The target, a DUF6626 family protein from Rhodobacterales: MLLMESIYKKLKAESLVENAEAFSQKWCNRSRSWYAVQKCSNSDLSVQAAVACLRRSQARLIISHLQRKRLGSAIDAEIETLRDVISCLEAHLRDKHCILSVVPVEVRKPKML

The starting antibody Fv: VH: QVQLVQSGAEVKKPGSSVKVSCKASGGSFSKYPLSWVRQAPGQGLEWMGWILSNVDVKNYAQKFQGRVIITADESSNTAYMELNSLKSEDTAVYYCAKARGPLVYVGGGLHLGALDIWGQGTMVTVSS VL: DIVLTQTPLSLPVSLGDQASISCRSSQSLVDDDGENWLHWYLQKPGQSPKLLIYKASNRASGVPDRFSGSGSGTDFTLKISRVEAEDLGVYFCSQGYDITDITFGAGTKLELK

The site spans a helical face of the target, from Arg55 to Lys69, and an extended stretch around Pro104 to Arg108. The antibody's CDR-H3 loop pairs its backbone with Glu106 and Arg108, CDR-H2 rests on the helix, and acidic light-chain residues meet Lys69 and Arg108.

Antibody residues are marked HC (heavy chain) or LC (light chain), unmarked residues are the target's, and numbering is sequential along each chain. All structures and binding changes come from a computational model's assessment of each variant, not from measurement.

How does HC Val57→Thr + HC Leu110→Ile affect recognition of the target? Predicted recognition suffers badly. HC Val57 originally touches Ala59, Ile62 and Ile63, and HC Leu110 touches Ile62 and His65. The variant cannot be placed reliably, so its contacts are unknown. A hydroxyl in a greasy patch or a differently branched side chain could be responsible. The starting sequence remains the working design.

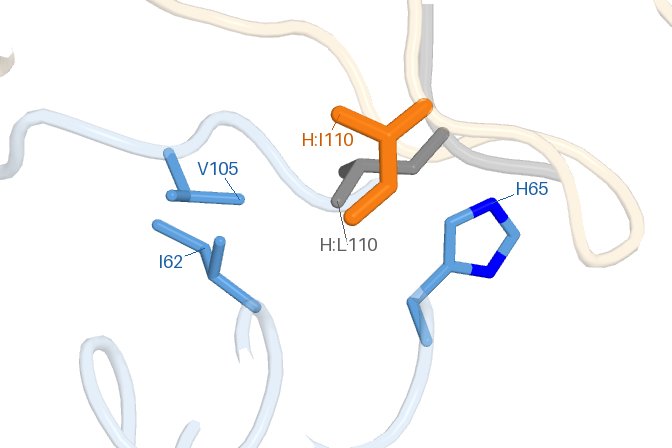
HC Leu110→Ile near Ile62, His65 and Val105, with the old side chain gray, the new one orange and target residues blue. Here and below, any dashes link polar atoms that lie close in one sampled model; only those that persist from model to model count as bonds in the text.

Is the HC Tyr105→Leu + LC Asp33→Tyr variant a stronger binder? No, it is predicted to be weaker, and is dropped. HC Leu105 keeps the backbone pairing and contact with Arg83 and Val107, but lacks the ring's reach to Leu61 and Ile79. In CDR-L1, LC Tyr33 trades a salt bridge with Arg108 for packing along Arg108, Lys109 and Pro110. This round cannot separate the two effects.

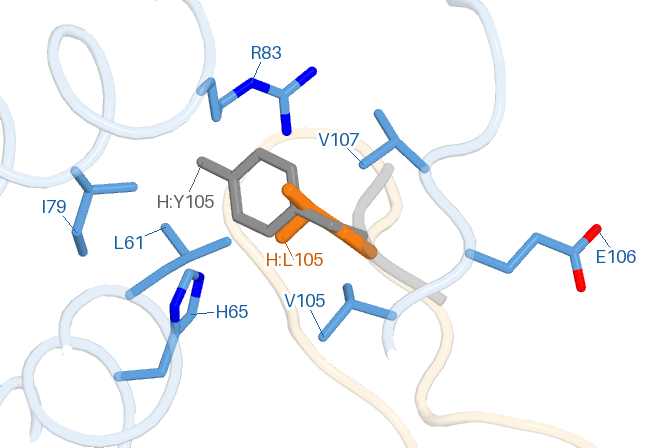
HC Tyr105→Leu beside Leu61, Ile79, Arg83 and Val107.

With HC Leu52→Phe, is binding tightened or loosened? Loosened, going by the prediction, so leucine stays. This CDR-H2 position keeps Pro104 and adds Ile62, but HC Asn54 and HC Val55 both lose contact with Arg55. The bulkier ring may nudge its loop away from that end of the helix.

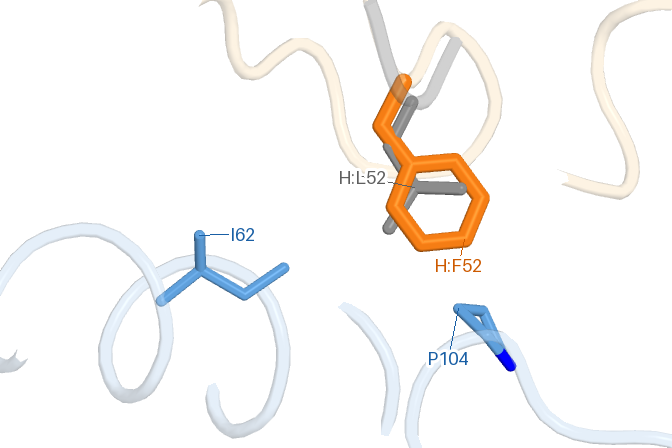
HC Leu52→Phe with Ile62 and Pro104.

Does HC Leu110→Tyr strengthen or weaken the complex? It strengthens the modelled complex and enters the working design. This CDR-H3 tyrosine retains leucine's contacts with Ile62 and His65, adds Leu61 and Val105, and hydrogen-bonds to Gln58. A broad ring with a polar tip seems to suit this mixed surface, outweighing losses elsewhere that include backbone hydrogen bonds involving Arg55 and Pro104.

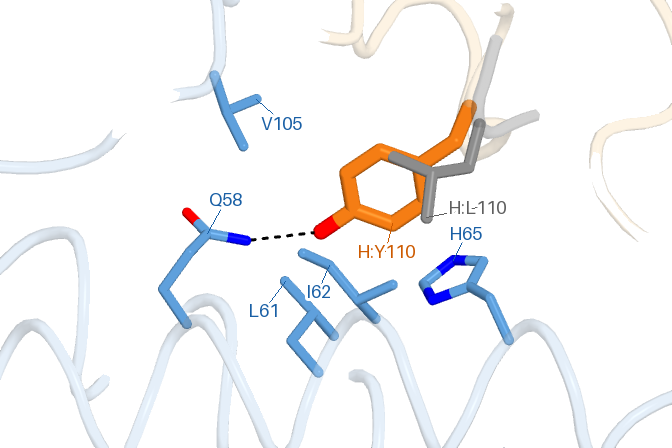
HC Leu110→Tyr among Gln58, Leu61, Ile62, His65 and Val105.

True or false: with HC Pro102→Leu + LC Asp33→Glu, predicted binding falls below that of the working design? False; it is expected to improve, and both substitutions are kept. In CDR-H3, HC Leu102 covers Pro104, Val105 and Glu106, where proline meets only Val105. LC Glu33 keeps the Arg108 salt bridge and also lies against that residue, while a hydrogen bond to the Lys111 backbone passes to LC Asp32. Either substitution could supply the gain.

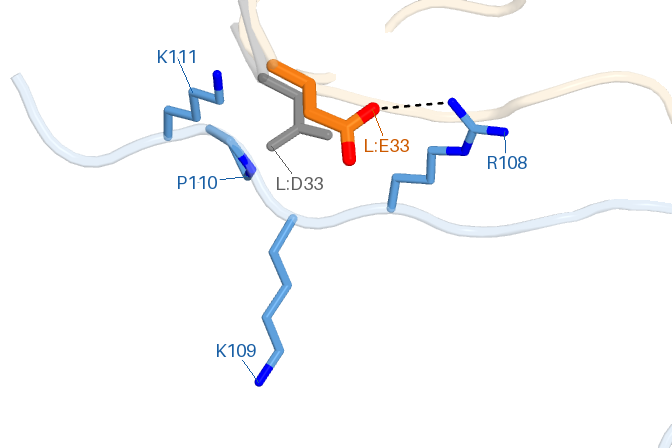
LC Asp33→Glu beside Arg108, Lys109, Pro110 and Lys111.

What does HC Val55→Leu do to recognition of the target? Computed recognition improves, and the substitution is carried forward. The longer CDR-H2 side chain keeps Arg55 and Pro104 and exchanges Ala59 for Gln58. Next door, HC Asn54 gains hydrogen bonds to Arg55, suggesting that leucine seats the loop better against the helix.

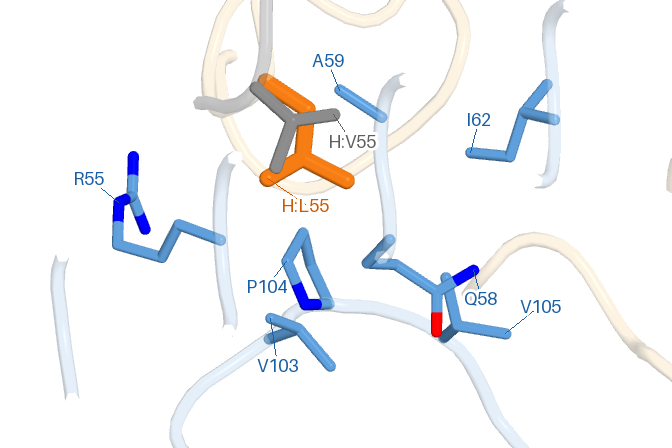
HC Val55→Leu near Arg55, Gln58, Ala59 and Pro104.

Is the HC Leu102→Trp variant a stronger binder? No, it is predicted to bind about as well, so leucine remains. Tryptophan still lies on Pro104 and Val105 but gives up Glu106. There appears to be room for a large ring here, but no reward for it.

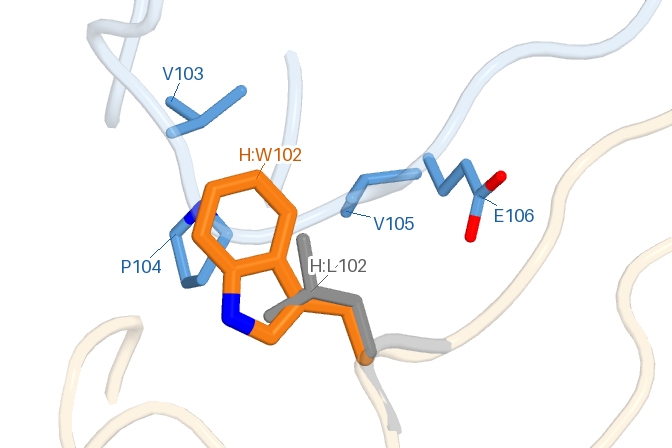
HC Leu102→Trp along Val103, Pro104, Val105 and Glu106.

With LC Thr100→Val, is binding tightened or loosened? Seemingly neither, in the model, and threonine is retained. The similarly shaped valine preserves this CDR-L3 position's packing against Leu66 and Lys69 but loses the hydrogen bond to Lys69. That bond probably adds little, as is common when water can take a partner's place.

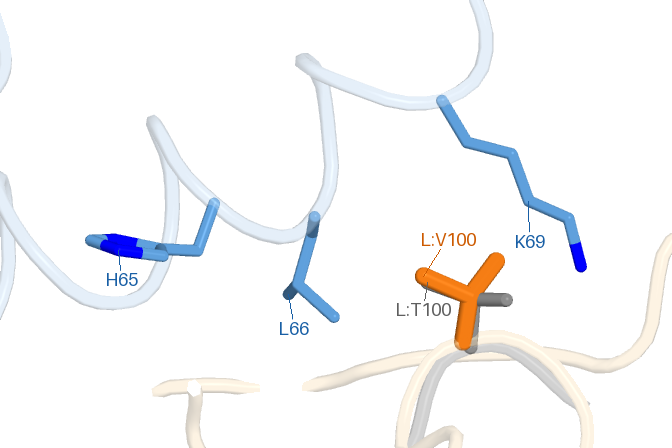
LC Thr100→Val next to His65, Leu66 and Lys69.

Does HC Tyr110→Leu strengthen or weaken the complex? It greatly weakens the predicted complex, so tyrosine stays. Going back to leucine preserves contact with Ile62 and His65 but forfeits Leu61 and the Gln58 hydrogen bond, and HC Tyr105 loses its bond to His65. The reversal supports the idea that tyrosine's reach and polar tip help anchor CDR-H3 on the helix.

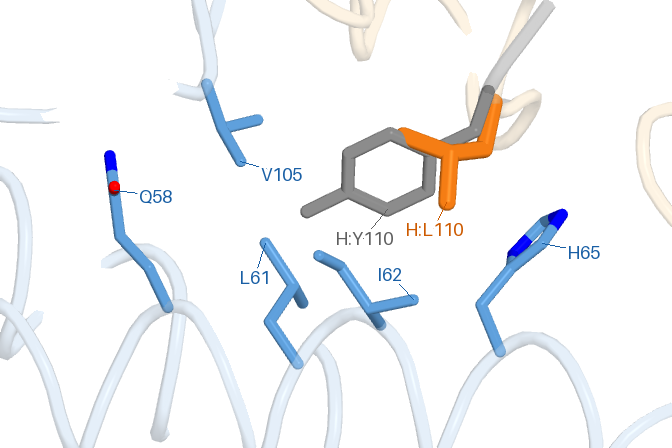
HC Tyr110→Leu among Gln58, Leu61, Ile62 and His65.

True or false: with LC Ile99→Phe, predicted binding falls below that of the working design? False; it is expected to be about as good, and isoleucine stays. In CDR-L3, isoleucine touches only Leu66, whereas the ring also reaches Ile62 and His65. The contacts do not explain why the wider coverage brings no gain.

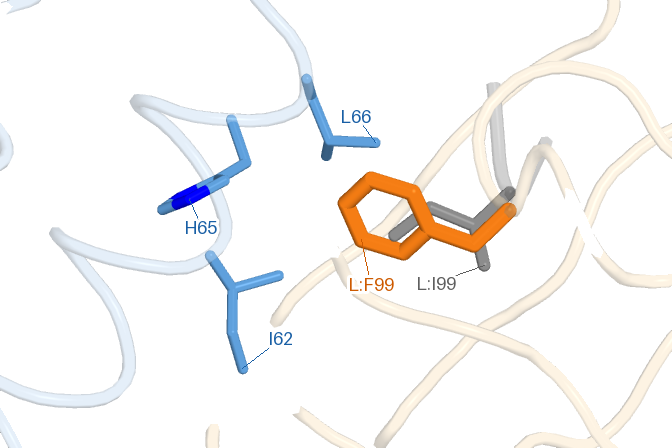
LC Ile99→Phe facing Ile62, His65 and Leu66.

How does HC Leu102→Val affect recognition of the target? Modelled recognition looks essentially the same, and the working design is unchanged. Valine reaches Pro104, Val105 and Glu106 just as leucine does. Together with the tryptophan round, this suggests that the position accepts hydrophobic side chains of quite different sizes.

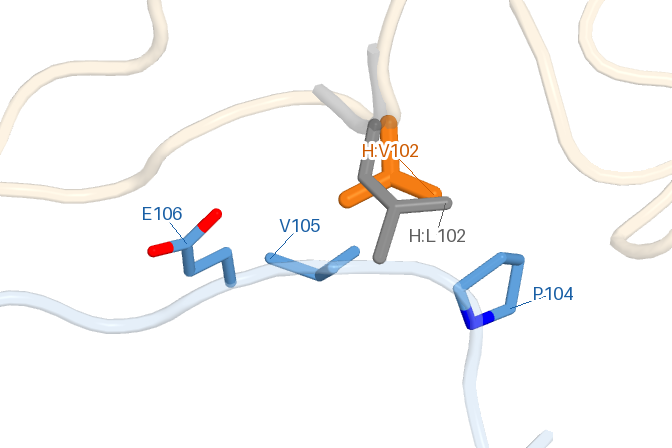
HC Leu102→Val along Pro104, Val105 and Glu106.

Is the HC Lys31→Ile variant a stronger binder? No, its computed binding is about equal, so lysine is kept. Both residues rest against Pro104 from CDR-H1, which implies that the contact needs no positive charge. Nearby, HC Leu52 picks up Pro104 while HC Leu102 lets go of Val105.

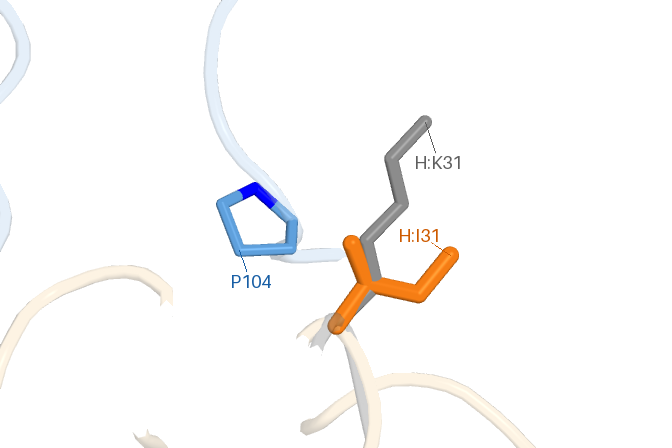
HC Lys31→Ile beside Pro104.

With HC Leu103→Pro + LC Lys55→Leu, is binding tightened or loosened? Sharply loosened, according to the prediction, and neither substitution is kept. HC Leu103 sits on Ile62 and pairs its backbone with Glu106, whereas proline only grazes Val105 and Glu106. Proline has no amide hydrogen to donate, a plausible cause. In CDR-L2, LC Leu55 removes a positive charge near Arg108 but finds no lasting contact, and its own effect is not isolated.

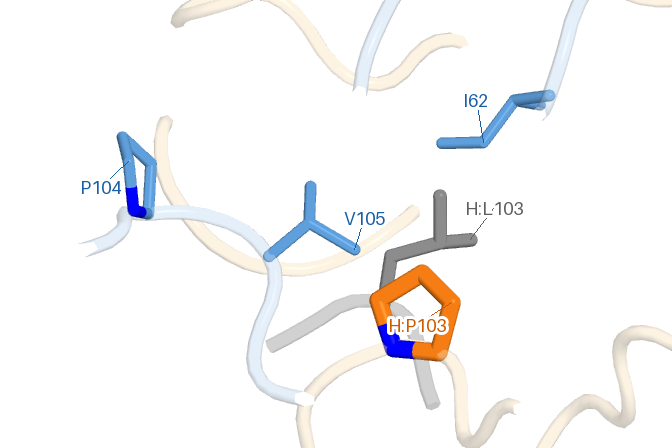
HC Leu103→Pro near Ile62, Pro104 and Val105.

Does HC Leu103→Asn strengthen or weaken the complex? It severely weakens the modelled complex and is discarded. Asparagine touches Glu106 but loses both the backbone pairing and the Ile62 contact, while HC Leu102 shifts off Pro104 and Glu106. Since asparagine does have an amide hydrogen, leucine's hydrophobic fit is probably what holds this backbone in register.

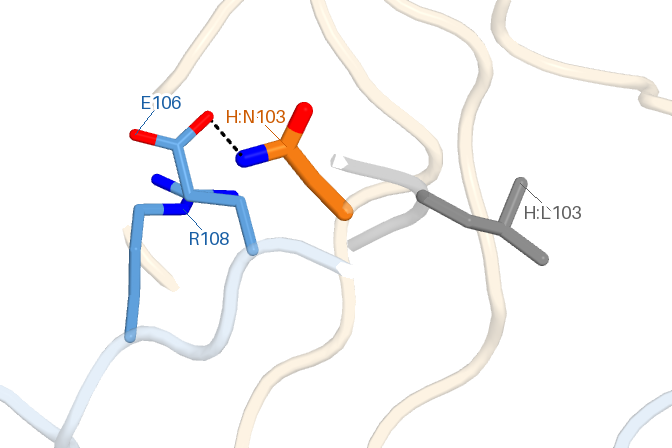
HC Leu103→Asn near Glu106 and Arg108, with the old binder laid onto the new pose.

True or false: with LC Glu33→Trp, predicted binding falls below that of the working design? False; it is expected to hold about level, and glutamate stays. Tryptophan gives up the Arg108 salt bridge but lies against Arg108, Lys109 and Lys111 and hydrogen-bonds to the Lys109 backbone. LC Glu35 now pairs with Arg108, while LC Asp32 loses Pro110 and Lys111. The gains and losses appear to cancel.

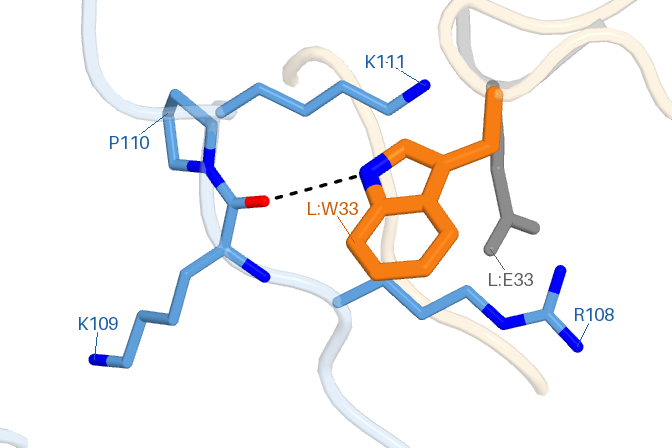
LC Glu33→Trp beside Arg108, Lys109, Pro110 and Lys111.

The best design carries HC Val55→Leu + HC Pro102→Leu + HC Leu110→Tyr + LC Asp33→Glu. It is predicted to bind far better than the start, with a confidently modelled interface.

Its sequence: VH: QVQLVQSGAEVKKPGSSVKVSCKASGGSFSKYPLSWVRQAPGQGLEWMGWILSNLDVKNYAQKFQGRVIITADESSNTAYMELNSLKSEDTAVYYCAKARGLLVYVGGGYHLGALDIWGQGTMVTVSS VL: DIVLTQTPLSLPVSLGDQASISCRSSQSLVDDEGENWLHWYLQKPGQSPKLLIYKASNRASGVPDRFSGSGSGTDFTLKISRVEAEDLGVYFCSQGYDITDITFGAGTKLELK

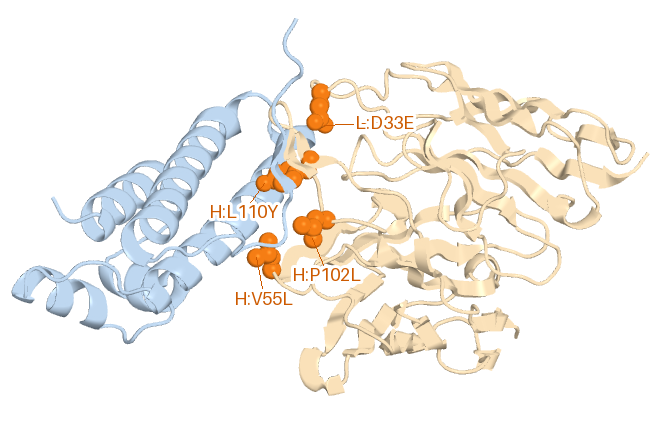
The whole final complex, with the target pale blue, the binder pale orange and side chains that differ from the start as orange spheres.

The predictions favor a binder whose CDR-H3 pairs with the backbone of Glu106 and Arg108 while gripping the neighbouring helix. The clearest preferences are hydrophobic HC Leu103 against Ile62, and aromatic HC Tyr110 across Leu61, Ile62 and His65 with a hydrogen bond to Gln58. In CDR-H2, HC Leu55 is favored over valine beside Arg55 and Gln58. HC Tyr105 and HC Val57 look worth preserving, although each is changed only alongside another substitution.

There is more freedom at HC 102, where leucine, valine and tryptophan fare alike, and at HC 31, LC 33, LC 99 and LC 100. The best design keeps acidic light-chain residues facing Lys69 and Arg108, though the partner for Arg108 can apparently vary. The predictions argue against asparagine and probably proline at HC 103, a return to leucine at HC 110, and phenylalanine at HC 52. Extra contacts alone do not reliably improve predicted binding.